The target was the K-box domain of the Agamous-like MADS-box protein FUL-L from grapevine, Vitis vinifera. Its site was a long helical surface of leucines, isoleucines and a few aromatic residues, bordered by charged side chains.

Target sequence: QGNWSMDYPKLTARIEVLQRNLRHFVGEDLDPLSLRELQNLEQQLDTALKRIRTRKNQLMHESISELQKKEKSLVEQNNALAKKVKEKEKV

Starting minibinder, 70 residues: IIKRILKKANEIVEELQEMKEIIEAIIEELDDEDDDEEEEENKKILKKTIKIFDKAEELLKKFIKVLSNQ

The predicted pose of the binder on its target:
């Protein structure tokens, strides 16, 4: 089950900040952006990109962890069943 | 600087598309195991996330076009 939904609002909030800033630049349709404006925009894009990649990596890691947990549970079930079979063989 | 910004903007578009595919697969899994009220709330959050990603992708593509023409 997913605690994943707790991280999505944080990611979308960051993306909404990026959207607002992009909308500002596109909607104004003004003269070429100043160097400072370009630097600020690059930083915002970089931050958003890192956040998206971090969340994607988290999803993959959680999927692997879930599969490992399921494997461990199945191994434990098999060991318990094997022990019960062995006990019944004792008279 | 402009070349770096365009590269990063294109990368974000690609990452958003990949994330949408992953999220859609998660939503499909939740639909199959649909007995939990918490899972219904999670689906709503994921669907909202996809809508936000769609808007961001559209805006990024427009931004890339405008910046490329400079």
């Amino acid at each position: 089950q997913g605690n994943w939904s707790m991280d999505y609002p944080k990611l979308t909030a960051r993306i909404e900040v990026l959207q607002r800033n992009l909308r500002h630049f596109v909607g104004e349709d003004l003269d070429p952006l100043s160097l400072r404006e370009l630097q600020n925009l690059e930083q915002q894009l970089d931050t958003a990109l890192k956040r998206i990649r971090t969340r994607k990596n988290q999803l993959m890691h959680e999927s692997i962890s879930e599969l490992q947990k399921k494997e461990k549970s199945l191994v434990e079930q098999n060991n318990a069943l094997a022990k019960k079979v062995k006990e019944k063989e004792k008279v | 600087i402009i070349k770096r910004i365009l590269k990063k903007a294109n990368e974000i578009v690609e990452e958003l598309q990949e994330m949408k595919e992953i999220i859609e697969a998660i939503i499909e899994e939740l639909d199959d195991e649909d007995d939990d009220e918490e899972e219904e709330e999670n689906k709503k959050i994921l669907k909202k996330t996809i809508k936000i990603f769609d808007k961001a992708e559209e805006l990024l593509k427009k931004f890339i076009k405008v910046l490329s023409n400079q």

All structures and outcomes here came from computational prediction, and none was measured in an experiment.

The binder had two helices. In the first, Ile5, Ile12, Leu16 and Met19 lay along target Leu38, Leu45, Leu49, Ile52 and Leu59, flanked by salt bridges. In the second, Leu46, Ile52, Phe53, Leu59, Leu60 and Phe63 covered the target from Tyr8 to Val26. Each mutant carried replacements in the binder and was compared with the running best from which it was made.

## Mutant 1: positions 19, 22 and 70

Met19→Phe/Ile22→Leu/Gln70→Asn was expected to enhance affinity and became the running best. In the first helix, Phe19 kept the methionine's contacts with target Arg55, Lys56 and Leu59 and also reached Tyr8 and Leu11. Binder Leu22 rested on target Lys56 as isoleucine had, while the terminal Asn70 made no lasting contact. The ring may have helped by bridging two stretches of the target, but no single replacement could be credited.

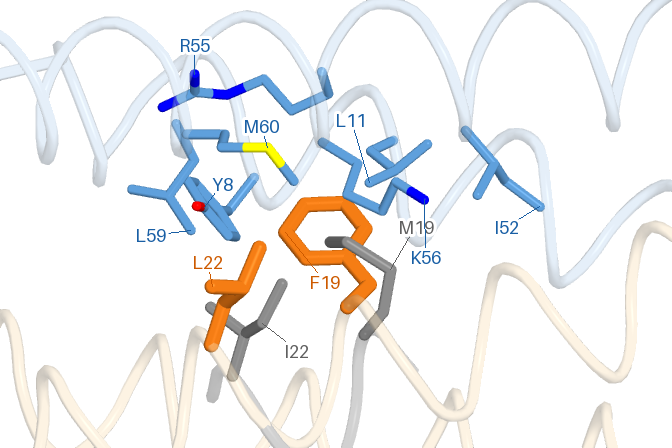
Met19→Phe/Ile22→Leu beside target Tyr8, Leu11, Lys56 and Leu59, with old side chains gray, new ones orange and target residues blue. Throughout, dashed lines are the polar contacts of just the one model drawn; the text follows the consensus of the predictions, so the two can differ.

## Mutant 2: position 63

With Phe63→Tyr, predicted affinity fell sharply. Phe63, late in the second helix, had nestled among target Leu22, Phe25, Val26 and Leu41, whereas the mutant could not be placed reliably on the target. Tyrosine adds only a hydroxyl, which probably found neither room nor a hydrogen-bond partner in this nonpolar patch.

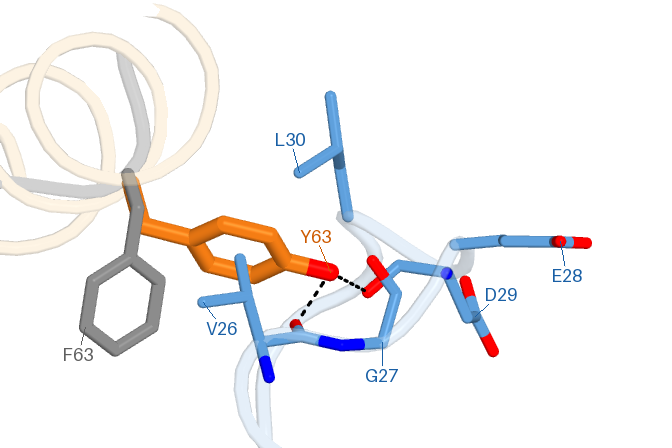
Phe63→Tyr, with the old binder superimposed on the new pose, near target Val26, Glu28 and Leu30.

## Mutant 3: position 63

Phe63→Val made predicted binding slightly weaker. Valine still touched target Leu22 but fell short of Phe25, Val26 and Leu41. Apparently, leaving this patch partly empty cost much less than offering it a longer, polar-tipped ring.

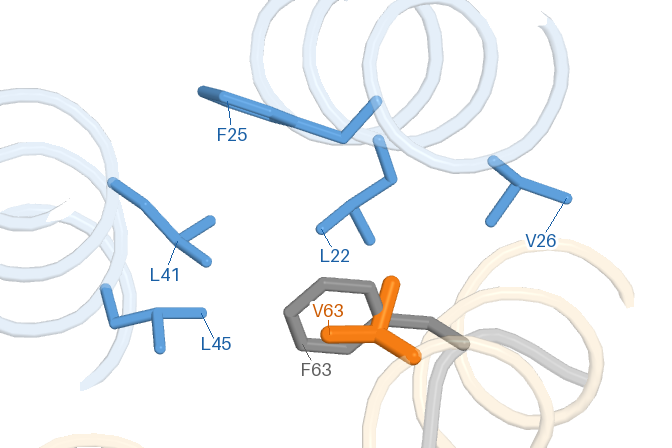
Phe63→Val among target Leu22, Phe25, Val26 and Leu41.

## Mutant 4: position 56

Ala56→Asn left predicted binding essentially unchanged. Midway along the second helix, alanine had leaned on target Gln19. Asparagine kept that contact, packed against target Ile15 and hydrogen-bonded to its backbone. The cost of stripping water from an amide may have cancelled the benefit, and alanine stayed.

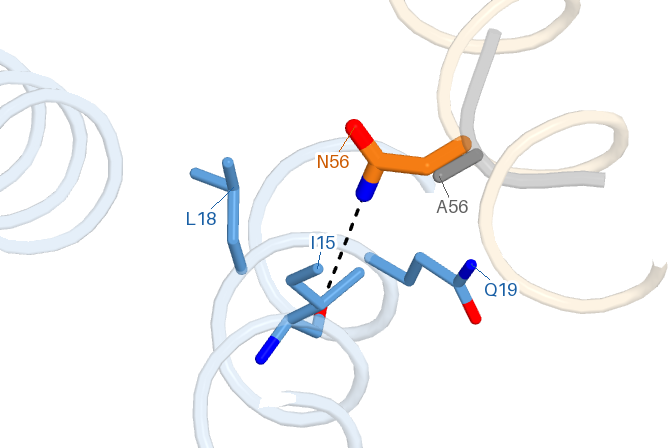
Ala56→Asn beside target Ile15, Leu18 and Gln19.

## Mutant 5: positions 11, 15 and 55

The predicted effect of Glu11→Leu/Glu15→Asp/Lys55→Glu was neutral, and the set was not kept. Binder Leu11 stayed against target Leu49 but gave up the salt bridge to Arg53. The shorter Asp15 still paired with target Arg53 and Lys56, which perhaps cushioned that loss. Binder position 55 only grazed target Gln19 with either side chain.

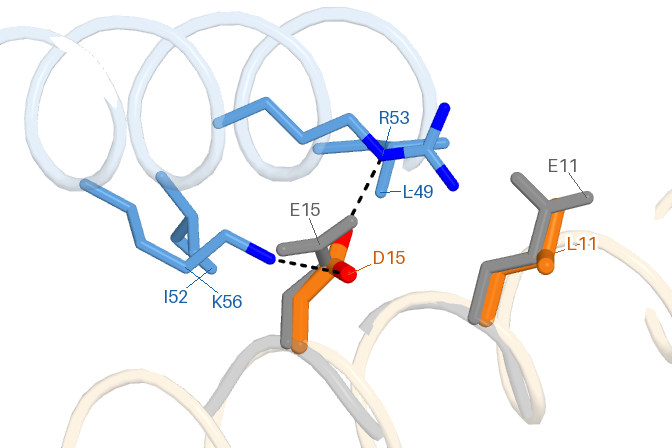
Glu11→Leu/Glu15→Asp facing target Leu49, Arg53 and Lys56.

## Mutant 6: position 55

With Lys55→Glu alone, predicted affinity rose slightly, and this mutant became the running best. Both side chains sat at the rim of the interface, just brushing target Gln19, and binder Ile52 lost a backbone hydrogen bond to that same residue. The contacts did not explain the small gain.

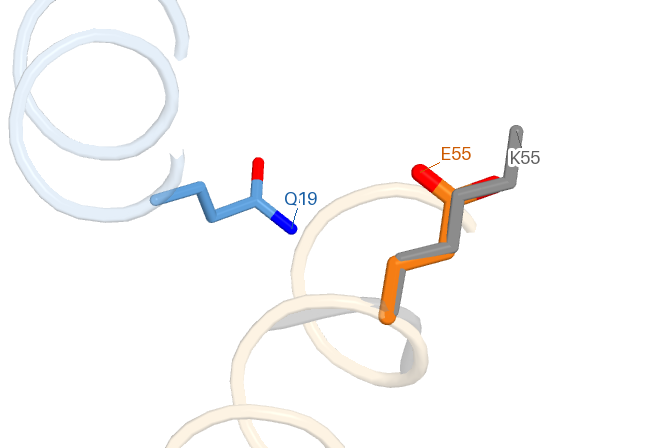
Lys55→Glu next to target Gln19.

## Mutant 7: position 19

The reversion Phe19→Met left predicted affinity about level. Methionine held on to target Arg55, Lys56 and Leu59 but lost Tyr8 and Leu11, while binder Ile23 picked up a contact with target Tyr8. Phe19 was retained, although its ring seemed dispensable in this background, a caution against assigning it the gain in mutant 1.

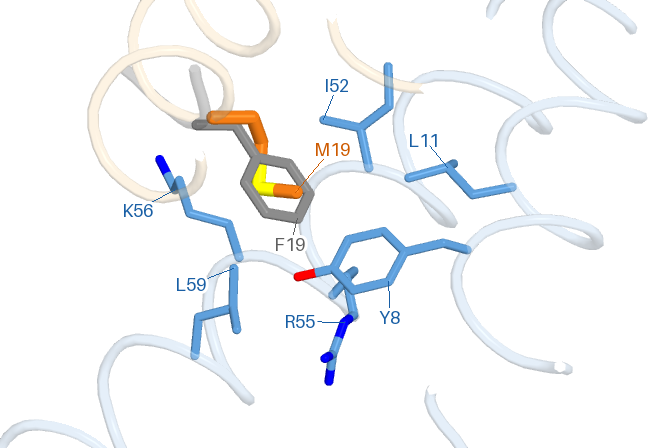
Phe19→Met among target Tyr8, Leu11, Arg55, Lys56 and Leu59.

## Mutant 8: position 52

Ile52→Glu probably reduced predicted binding. This second-helix isoleucine had lain across target Thr12, Ile15 and Glu16. Glutamate kept only Thr12, to which it also formed a hydrogen bond. Reduced packing and a negative charge brought near target Glu16 may have outweighed the new bond.

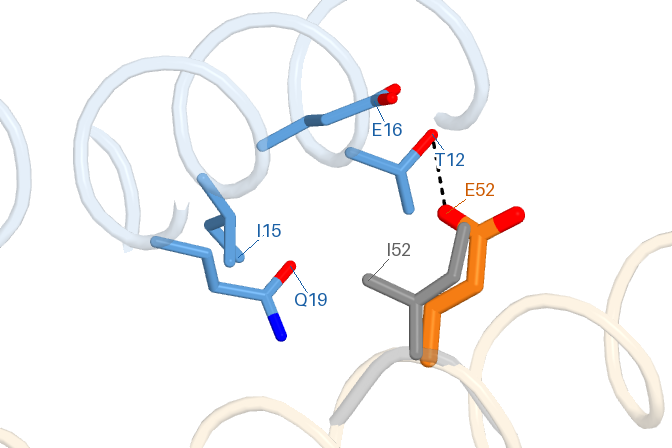
Ile52→Glu beside target Thr12, Ile15 and Glu16.

## Mutant 9: position 39

Glu39→Tyr made no appreciable difference to predicted affinity and was not kept. Near the start of the second helix, neither side chain held a stable contact with the target, so the aromatic ring presumably had nothing to bury itself against.

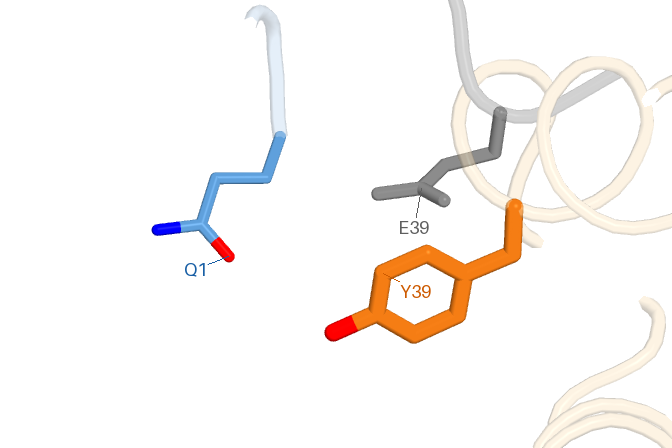
Glu39→Tyr shown with target Gln1.

## Mutant 10: position 8

After Lys8→Arg, predicted binding was about the same. The first-helix lysine had formed salt bridges with target Glu42 and Asp46, whereas arginine engaged only Asp46. A positive charge beside this acidic pair seemed to serve in either arrangement, and lysine stayed.

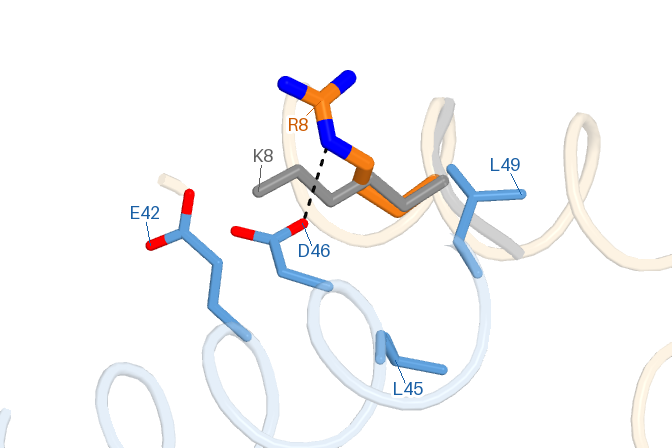
Lys8→Arg facing target Glu42 and Asp46.

## Mutant 11: position 4

Arg4→Gln had a neutral predicted effect and was not carried forward. Arginine had packed and paired with target Glu42, which glutamine scarcely reached, and binder Lys8 lost its bridge to Glu42 as well. Exposed ion pairs compete with water and often contribute little, which may have been the case here.

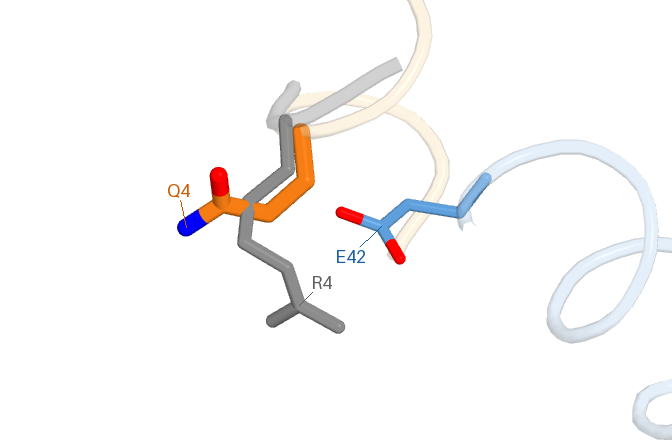
Arg4→Gln next to target Glu42.

## Mutant 12: position 59

Predicted affinity held steady with Leu59→Trp. From the second helix, leucine had touched target Gln19, Leu22 and Arg23. Tryptophan exchanged target Leu22 for Val26, and binder Ala56 lost its contact with target Gln19. The extra bulk appeared to redistribute the packing without improving it, and leucine remained.

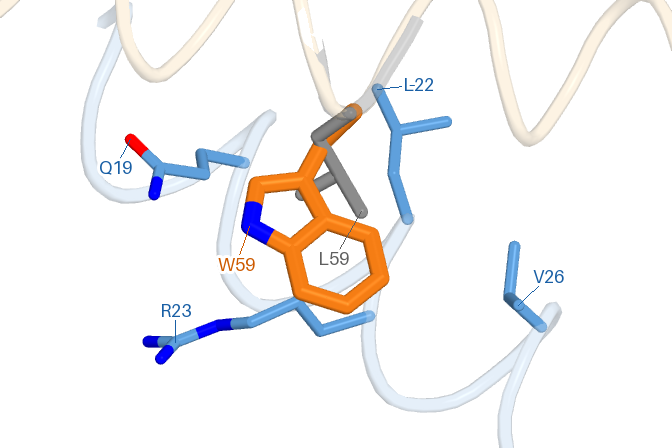
Leu59→Trp against target Gln19, Leu22, Arg23 and Val26.

## Mutant 13: positions 10, 16 and 24

Asn10→Ala/Leu16→Ala/Glu24→Arg was expected to reduce affinity. Of these first-helix residues, only Leu16 had made a steady contact, with target Ile52, and alanine was too short to keep it. A gap in the hydrophobic stripe was the likeliest cause, although the other two replacements could not be ruled out.

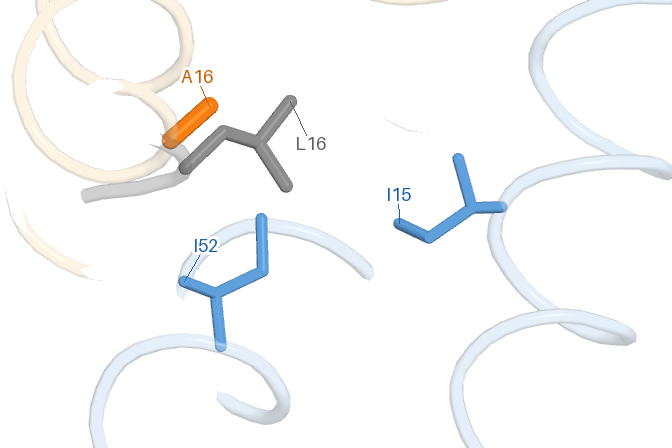
Leu16→Ala near target Ile15 and Ile52.

## Mutant 14: positions 19, 52 and 66

The predicted effect of Phe19→Met/Ile52→Glu/Val66→Ala was negative. Met19 again lost target Tyr8 and Leu11, while Glu52 lost target Ile15 and sat close to the like charge of target Glu16. Binder position 66 was marginal to the interface before and after. The earlier single mutants pointed toward Glu52 as the main liability, but Val66→Ala had not been tested alone.

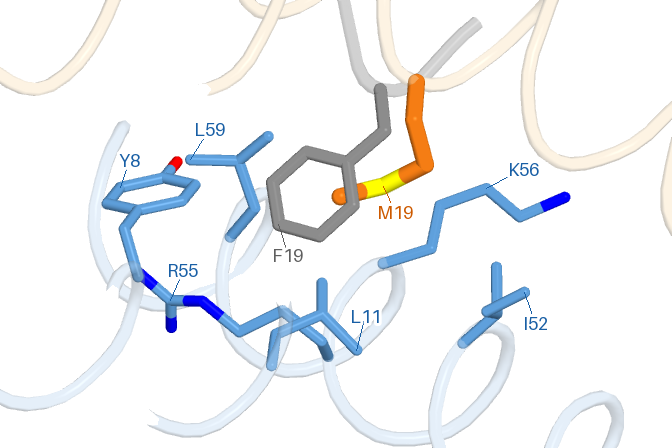
Phe19→Met with target Tyr8, Leu11, Lys56 and Leu59.

## Mutant 15: position 15

With Glu15→Trp, predicted binding was weaker. The first-helix glutamate had formed salt bridges with target Arg53 and Lys56. Tryptophan lay against both and reached target Leu49, but could not pair with their charges. Since aspartate had preserved both bridges in the neutral mutant 5, charge seemed to matter more here than added surface.

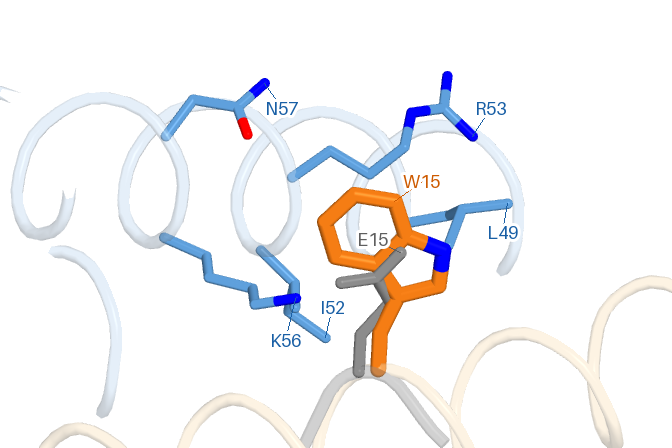
Glu15→Trp facing target Leu49, Arg53 and Lys56.

## Mutant 16: position 26

Ile26→Lys improved predicted binding and gave a new running best. Toward the end of the first helix, isoleucine had touched target Leu59. Lysine instead lay against target Trp4 and formed a salt bridge with Glu66. Its hydrocarbon stem probably suited the aromatic ring, and its charged tip may also have offset repulsion between target Glu66 and binder Glu29, which now lay close together.

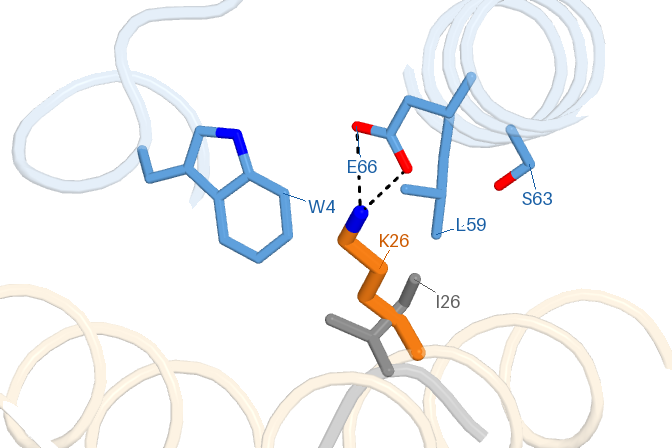
Ile26→Lys among target Trp4, Leu59 and Glu66.

## Mutant 17: positions 24, 41 and 52

Glu24→Lys/Glu41→Lys/Ile52→Thr left predicted binding unchanged and was not adopted. Binder positions 24 and 41 made no lasting target contact with either charge. Thr52 lost target Glu16 but kept Thr12 and Ile15. Threonine is uncharged and branched like isoleucine, which may explain why it seemed better tolerated than glutamate.

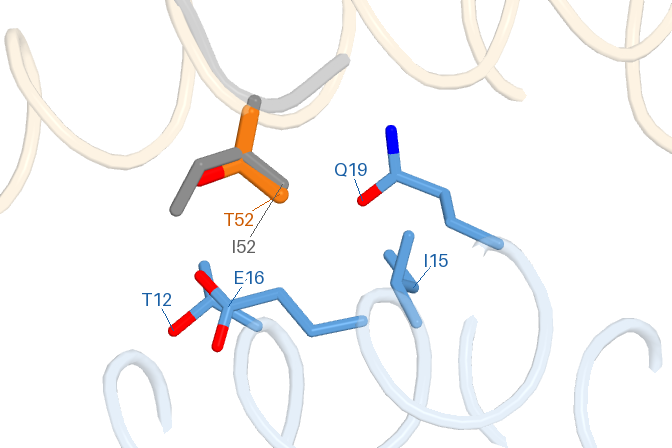
Ile52→Thr beside target Thr12, Ile15 and Glu16.

## The overall best

The best design was mutant 16, carrying Met19→Phe/Ile22→Leu/Ile26→Lys/Lys55→Glu/Gln70→Asn. Its predicted binding was far stronger than that of the starting design, and its interface was modelled with moderate confidence.

Final sequence: IIKRILKKANEIVEELQEFKELIEAKIEELDDEDDDEEEEENKKILKKTIKIFDEAEELLKKFIKVLSNN

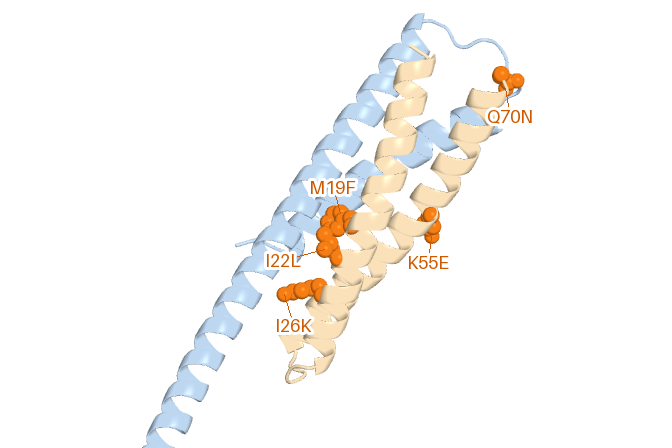
The whole final complex, with the target pale blue, the binder pale orange and side chains that differ from the start as orange spheres.

## What this target favored

The predictions favored a continuous nonpolar face across both binder helices, built from Ile5, Ile12, Leu16 and Phe19 on the first and Leu46, Ile52, Phe53, Leu59, Leu60 and Phe63 on the second, though several of these were never varied. Phenylalanine was the best residue tried at position 63, and position 16 probably needed the reach of leucine. Position 19 accepted phenylalanine or methionine, position 59 leucine or tryptophan, and position 52 an uncharged, branched side chain.

Along the edges, the predictions favored an acid at binder position 15, facing target Arg53 and Lys56, and a lysine at position 26, reaching target Trp4 and Glu66. Glutamate at binder position 55 was slightly preferred for no evident structural reason, while the salt bridges to target Glu42 appeared dispensable.

The predictions argued most strongly against tyrosine at binder position 63. They also disfavored trading the acid at 15 for tryptophan and, less certainly, shortening 16 or placing an acid at 52 beside target Glu16. Extra bulk or an extra hydrogen bond did not by itself raise predicted affinity.